The target was a bacterial guanylate kinase.

Target sequence: MVIKGGYLIIVSGPSGSGKSTITKLLLEQVKNLDFSISCTTRQKRANELEGEDYKFVTRDFFEQMIQENQFLEFETVHNELYGTPINPIRESVEFGHSILLDIDVKGASSIMNTNHFDCCSIFIKTPSTEILKERLLSRNDLSIDKIESRVEEAKNELKKSTYFDHLVINDSLDETISEVKRILASL

Starting binder sequence: DEEEELERIRRLHMMERLRPRLASLVQEYAELKRSGGPGAEAKMRRAARQMANVVARIARVAQ

The predicted pose of the binder on its target:
């Protein structure tokens, strides 16, 4: 499908919701949809690529970018900084594309409340918090204490999902992708 | 019923964002019309198309 241009497609949801997989499939299946590469101060993980998953920067460089007004929004998440560079967003919109932002609920709220861009925001959740916990445990990449912390964050983030245009439950990946594509087609 | 109330709240929040967005586009259109200049007509057509899209979204939310 080809997405209508000029939109910021904001996708949020807790770790373990399947958001990363959904985002990857959308970028493969939806034409004229760009991806916003966020800047972060956290260390790159082994399975991540510089300049594709994130732009990994020092805290000093991030603060310089703040002083130079290079971010549309920036937030602290788990004691690290995440920010959305504004210039690639302006370039995508001006070119007649739409752009996908994979950001947390604080950043999403910041962008949606500026009124400078047309936004379509989607919150991805699991069918229940028990299923979220099971998915996090199966990844085997976090301690049990960190998994419980993530579940509490997901509950708190879910309380803010009413500020999103759409709530999408990820139970079946294929059905979820079809639902999100229907949302994008309605724009 | 609780799901219906949450959906009503979500629609209210969406309307709270769509109305100011429409106002911003109307102001952009008016400024382009007043100032003119190279490319103003193309930018005005883009703003008008965006206004029509926002109005359509407002109408769907109001249903």
């Amino acid at each position: 499908m080809v997405i209508k241009g000029g939109y910021l497609i904001i996708v949020s949801g807790p770790s373990g919701s399947g958001k990363s997989t959904i985002t990857k499939l959308l970028l493969e299946q939806v034409k004229n949809l760009d991806f916003s590469i966020s800047c972060t101060t956290r260390q790159k993980r082994a399975n991540e690529l510089e300049g594709e998953d994130y732009k990994f920067v020092t805290r000093d460089f991030f603060e310089q970018m703040i002083q130079e007004n290079q971010f549309l929004e920036f937030e602290t998440v788990h004691n690290e900084l995440y920010g959305t560079p504004i210039n690639p967003i302006r370039e995508s919109v001006e070119f007649g594309h739409s752009i996908l932002l994979d950001i947390d609920v604080k950043g999403a709220s910041s962008i949606m409340n500026t009124n400078h861009f047309d936004c379509c925001s989607i919150f991805i959740k699991t069918p229940s918090t028990e299923i979220l916990k099971e998915r996090l445990l199966s990844r085997n990449d976090l301690s049990i204490d960190k998994i419980e912390s993530r579940v509490e964050e997901a509950k708190n983030e879910l309380k803010k999902s009413t500020y999103f245009d759409h709530l999408v439950i990820n139970d079946s990946l294929d059905e979820t992708i079809s639902e999100v594509k229907r949302i994008l087609a309605s724009l | 019923d609780e799901e219906e109330e949450l959906e009503r709240i979500r629609r209210l929040h969406m309307m709270e964002r769509l109305r100011p967005r429409l106002a911003s586009l109307v102001q952009e259109y008016a400024e382009l019309k007043r100032s003119g200049g190279p490319g103003a007509e193309a930018k005005m057509r883009r703003a008008a198309r965006q206004m029509a899209n926002v109005v359509a979204r407002i109408a769907r939310v109001a249903q």

Every structure and outcome here was a computer's prediction about the interface, and none came from a laboratory measurement.

## Design 1: Met14→Thr

The first design carried Met14→Thr on the binder's first helix, and predicted affinity increased greatly relative to the starting design. Methionine had rested against the target's Asp165, putting a greasy side chain beside a charged one. Threonine formed a hydrogen bond with that aspartate, and its small polar side chain probably suited the spot better.

Other contacts shifted too. The binder's Leu6 settled against the target's Leu158 and Thr162, while the binder's Arg10 moved its hydrogen bond along the target backbone from Phe164 to Ser161. Thr14 was carried forward.

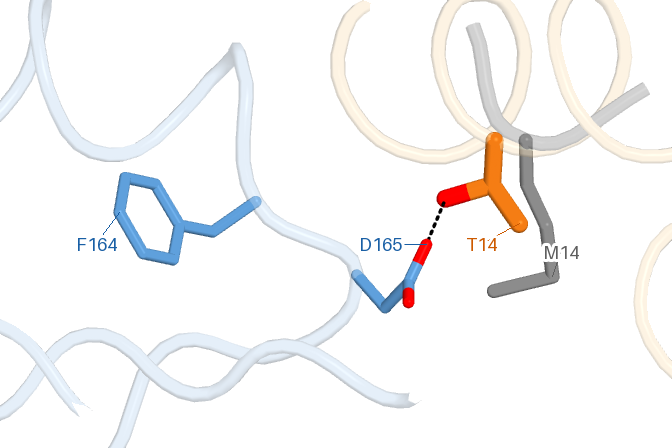
Met14→Thr is shown near target Phe164 and Asp165, with the old side chain in gray, the new one in orange and the target's residues in blue. The close-ups each come from a single predicted structure, whose polar contacts are dashed; the description keeps to bonds found in a majority of the models.

## Design 2: Arg10→Thr

Arg10→Thr in the binder, when compared with the best design so far, produced far looser predicted binding. From the first helix, arginine had hydrogen-bonded to both the backbone and the side chain of the target's Ser161, and had lain against Thr162, Phe164, Asp165, His166 and Leu167. With threonine, the binder could not be placed on the target with confidence. A short, branched side chain presumably could not span that surface or supply the same hydrogen bonds, and Arg10 stayed.

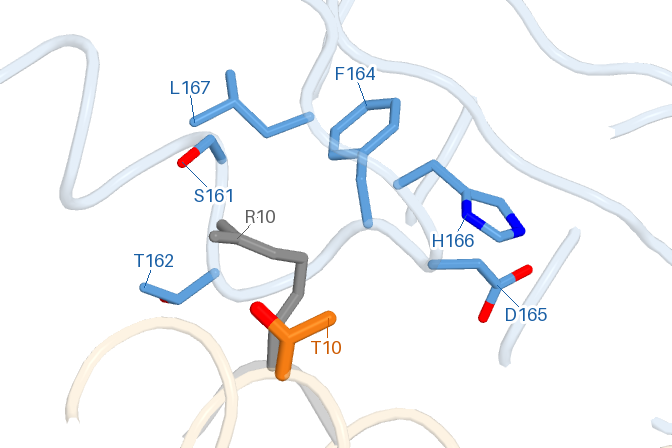
Arg10→Thr is overlaid on the earlier design's pose, beside target Ser161, Thr162 and Phe164 through Leu167.

## Design 3: Glu2→His

For the binder in complex with the target, Glu2→His was predicted to be a strongly affinity-reducing change. Position 2 sat at the start of the first helix, where neither residue kept a lasting contact with the target. Yet the binder's Leu6 lost its packing against the target's Leu158 and Thr162, and the binder's Arg10 lost its bond to the side chain of target Ser161.

Contacts at position 2 did not explain this. One possibility was that glutamate had steadied the helix, as negative charges near a helix's amino end often do. The replacement was dropped.

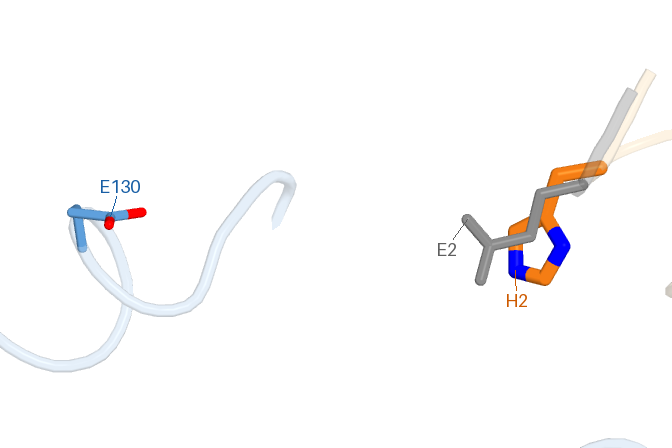
Glu2→His is shown with the target's Glu130.

## Design 4: Arg21→Glu

Against the target, the binder's Arg21→Glu variant performed far worse in the prediction than the best design so far. This first-helix arginine had donated hydrogen bonds to the target backbone at Asn115 and His116, leaned on Phe117 and formed a salt bridge with Asp118. The glutamate version had no reliable bound arrangement. Glutamate could not donate those bonds, and its charge would likely have repelled Asp118. Arginine was retained.

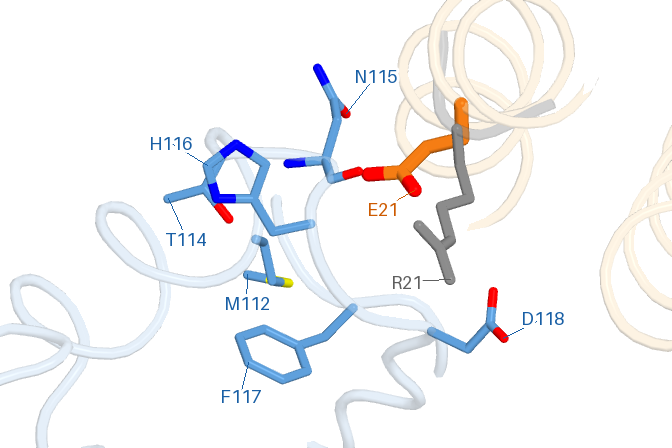
Arg21→Glu is superimposed on the earlier design's pose, near target Met112 and Thr114 through Asp118.

## Design 5: Arg21→Val/Asn53→His

Under Arg21→Val/Asn53→His in the binder, the modelled interface became much weaker than that of the best design so far. No convincing placement emerged. Valine removed the charge and hydrogen-bond donors that Arg21 had offered the target's loop from Asn115 to Asp118. On the second helix, histidine replaced an asparagine that had hydrogen-bonded to the target's Lys4.

Losing Arg21 was a plausible cause, given the previous design, but the effects of the two replacements could not be separated. Neither was kept.

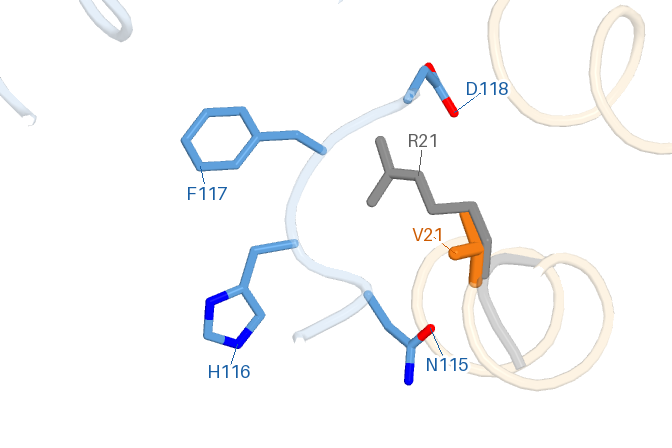
Arg21→Val is drawn on the earlier design's pose with target Asn115, His116, Phe117 and Asp118.

## Design 6: Glu2→Asp

With Glu2→Asp on the binder, predicted affinity roughly matched that of the best design so far. Like glutamate, aspartate made no persistent contact with the target. It shortened the side chain but preserved the negative charge. Set beside the histidine result, this fitted the idea that an acidic residue helped the start of the helix, without proving it. Glu2 remained.

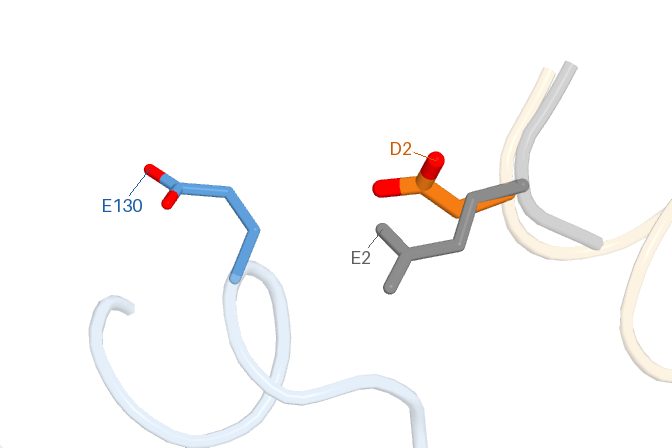
Glu2→Asp appears alongside the target's Glu130.

## Design 7: Arg10→Lys/His13→Asn

Arg10→Lys/His13→Asn in the binder's first helix produced much looser computed binding than the best design so far. The binder's position on the target became uncertain. Lysine kept the positive charge but lacked arginine's broad, flat tip, which may have been needed around the target's Ser161. The binder's His13 had hydrogen-bonded to the backbone of target Thr162 and nestled against Thr162 and Tyr163. Asparagine could still form hydrogen bonds in principle, but had no ring to pack. Either replacement could have been responsible, and both were discarded.

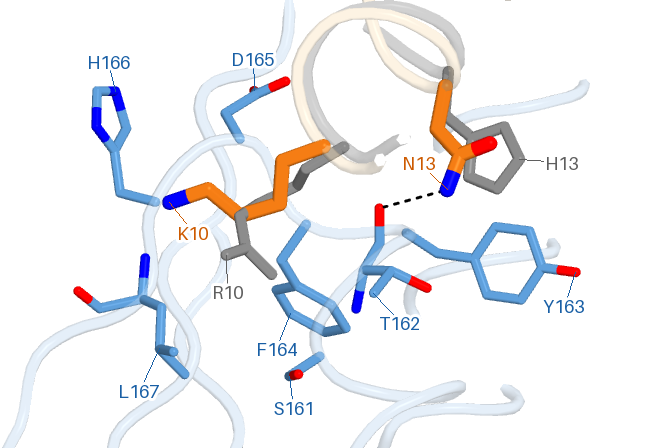
Arg10→Lys/His13→Asn is shown against the target stretch from Ser161 to Leu167.

## Design 8: Arg17→Thr

In the modelled complex, the binder's Arg17→Thr was a sharply affinity-reducing change relative to the best design so far. From the middle of the first helix, arginine had touched the target's Met112, hydrogen-bonded to the backbone of Tyr163 and made a salt bridge with Asp165. The threonine variant gave no dependable binding geometry. Threonine had suited binder position 14, beside the same aspartate, but position 17 apparently called for length and positive charge. Arg17 stayed.

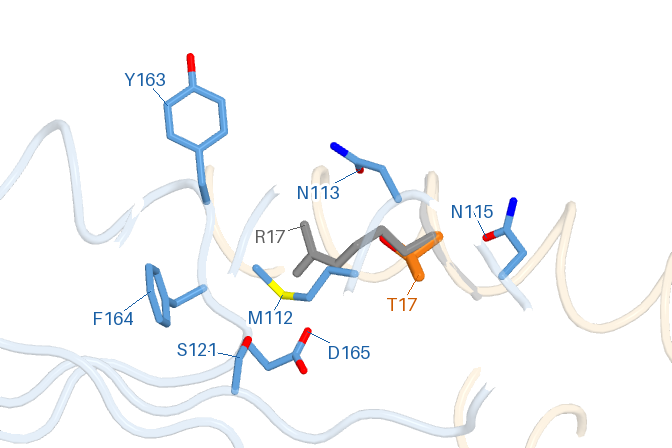
Arg17→Thr is overlaid on the earlier design's pose, among target residues including Met112, Tyr163 and Asp165.

## Design 9: His13→Leu

Against the target, the binder's His13→Leu variant was predicted to perform far worse than the best design so far. Where it would sit was left unresolved. Leucine offered a hydrophobic surface for the target's Thr162 and Tyr163, but nothing to replace histidine's hydrogen bond to the Thr162 backbone. That suggested that bulk alone was insufficient, and that histidine's polarity, its flat shape or both mattered. His13 was kept.

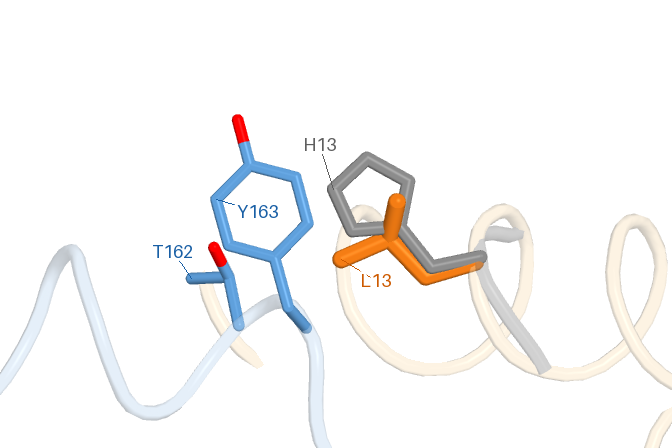
His13→Leu is laid over the earlier design's pose, next to target Thr162 and Tyr163.

## Design 10: Ser24→Glu/Arg60→His

Under the binder replacements Ser24→Glu/Arg60→His, the interface was expected to become far weaker than in the best design so far. Ser24, on the first helix, had only grazed the target's Asn115. Arg60, near the end of the second helix, had hydrogen-bonded to the backbone of the target's Ser186.

The new pair yielded no trustworthy placement. Histidine may have been too short to reach Ser186, or glutamate may have fitted poorly beside the target's loop. Neither replacement was tested alone, and neither went forward.

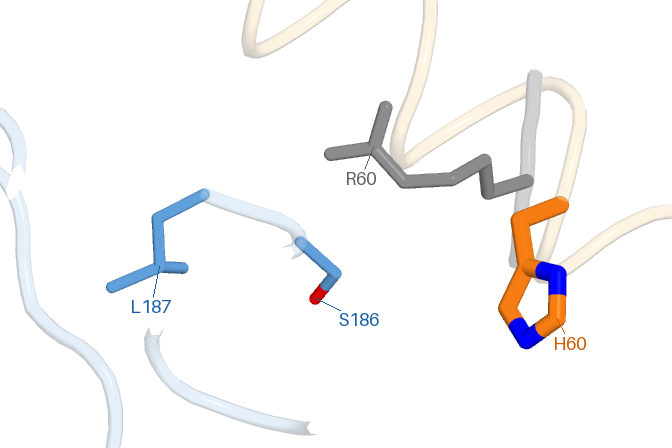
Arg60→His is shown with target Ser186 and Leu187.

## Design 11: Arg10→Lys/Arg60→Glu

The binder next carried Arg10→Lys/Arg60→Glu, and predicted affinity decreased steeply relative to the best design so far. Both arginines had donated hydrogen bonds to the target's backbone, Arg10 at Ser161 and Arg60 at Ser186, and without them no clear bound arrangement was found. Glutamate could not serve as such a donor, and lysine probably reproduced only part of arginine's network. The share of each in the loss remained unknown, and both arginines stayed.

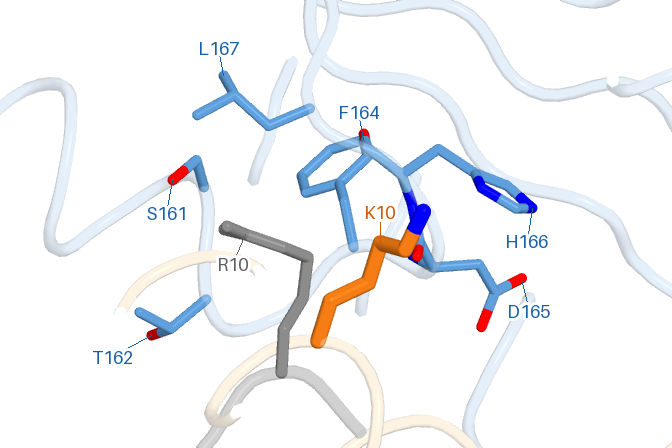
Arg10→Lys is superimposed on the earlier design's pose, with target Ser161, Thr162 and Phe164 through Leu167.

## Design 12: Pro20→Gly/Gln50→Arg

Pro20→Gly/Gln50→Arg in the binder, when compared with the best design so far, produced tighter predicted binding. On the second helix, Gln50 had merely brushed the target's Asp118, whereas arginine formed a salt bridge with it, joining the binder's Arg21. On the first helix, glycine made only glancing contact with the target's Asn115, as proline had, but the binder's Ser24 now packed against that asparagine.

The salt bridge was an attractive explanation, although removing a proline might also have let the helix settle differently. Neither replacement could take the credit alone. Both were carried forward with Thr14.

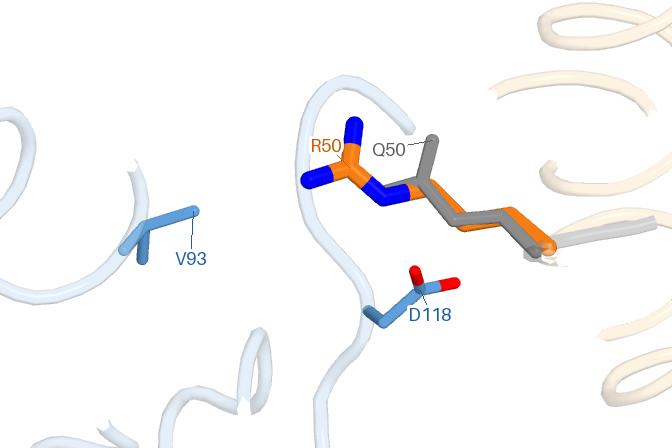
Gln50→Arg is shown near target Val93 and Asp118.

## Design 13: Ile9→Glu/Leu25→Lys

For the binder in complex with the target, Ile9→Glu/Leu25→Lys was computed to be a heavily affinity-reducing change against the best design so far. Both positions lay on the first helix. Glutamate still rested on the target's Thr162, as isoleucine had, and lysine turned leucine's faint contact with the target's Asp118 into a salt bridge.

However, the binder's Arg10 lost its bond to the side chain of target Ser161, and the binder's Arg21 lost both its backbone bond to target His116 and its packing against Phe117. The added salt bridge apparently did not make up for the disturbance, whichever replacement caused it. Both were dropped.

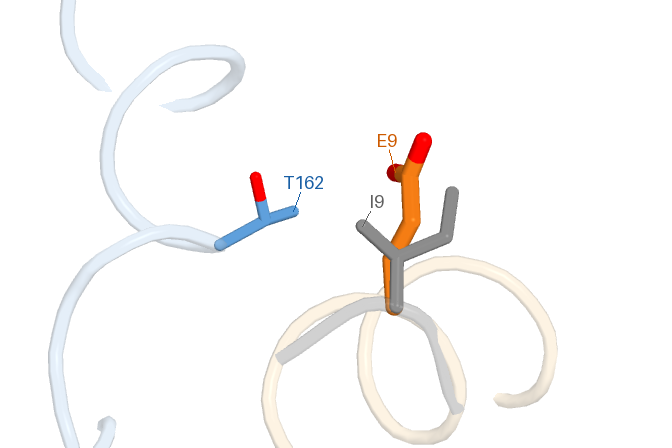
Ile9→Glu is shown beside the target's Thr162.

## Design 14: Val54→Thr

Against the target, the binder's Val54→Thr variant performed about on par with the best design so far in the prediction. On the second helix, valine and threonine alike only skimmed the target's Asp118. The two had similar shapes, and the new hydroxyl gained no hydrogen bond to the target, which probably explained why so little changed. Val54 remained.

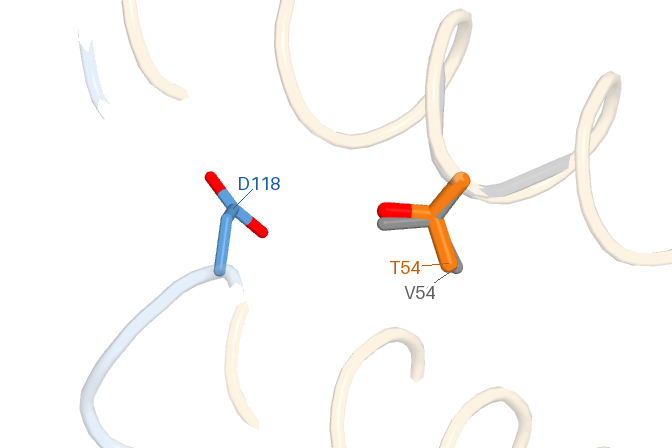
Val54→Thr appears with the target's Asp118.

## Design 15: Ala42→Glu

Under Ala42→Glu in the binder, the modelled interface became neither appreciably stronger nor weaker than that of the best design so far. Neither side chain at this second-helix position engaged the target in any sustained way, so the extra size and charge were presumably accommodated away from the interface. Ala42 was left in place.

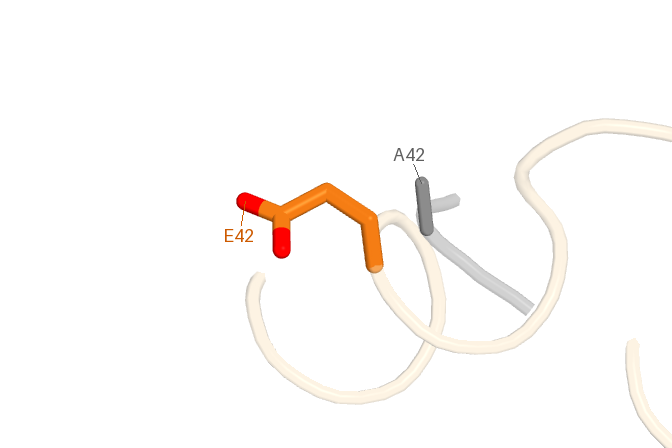
Ala42→Glu is shown with no target residue near enough to be drawn.

## Design 16: Arg10→Leu

With Arg10→Leu on the binder, predicted affinity fell far below that of the best design so far. The variant could not be docked with any certainty. Leucine might have mimicked some of arginine's packing along the target from Thr162 to Leu167, but its side chain could not hydrogen-bond to Ser161. Together with the threonine result, this suggested that the position needed both reach and a polar tip. Arg10 was retained.

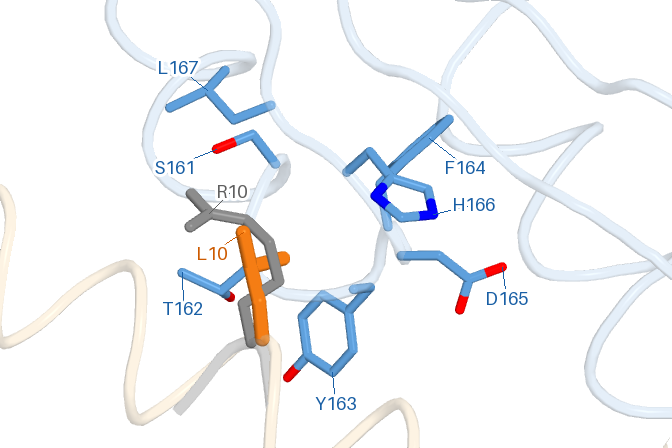
Arg10→Leu is overlaid on the earlier design's pose, along target Ser161 through Leu167.

## What the predictions favored

The best design overall was design 12, which carried Met14→Thr/Pro20→Gly/Gln50→Arg. It was predicted to bind far better than the starting design, with a confidently modelled interface.

Final binder sequence: DEEEELERIRRLHTMERLRGRLASLVQEYAELKRSGGPGAEAKMRRAARRMANVVARIARVAQ

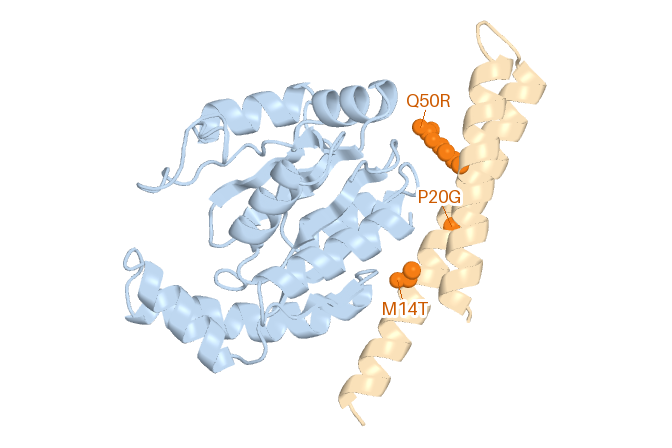
The whole final complex is shown with the target in pale blue, the binder in pale orange and the side chains that differ from the start as orange spheres.

The predictions favored a binder that supplied hydrogen bonds to the target's exposed backbone and partners for its Asp118 and Asp165. Facing the target from Ser161 to Leu167, they preferred long, charged arginines at binder positions 10 and 17, a histidine ring at 13 and a small, polar threonine at 14. The binder's Leu6 and Ile9 added hydrophobic packing against target Thr162.

Facing the target's loop from Asn115 to Asp118, the favored binder had Arg21 and Ser24, with Arg50 and Gly20 supported only as a pair. The binder's Arg60 reached the backbone of target Ser186, though it was only ever replaced alongside another residue. The binder's Arg57, never varied, engaged the target's Cys119, Asp165 and Leu187.

The predictions argued against shortening the key arginines, reversing their charge or making binder position 13 purely hydrophobic, and against adding a salt bridge at the expense of established contacts. They tolerated Glu42 and Thr54 in the binder, but accepted only acidic residues among those tried at position 2, so a position without steady target contact was not automatically free to change.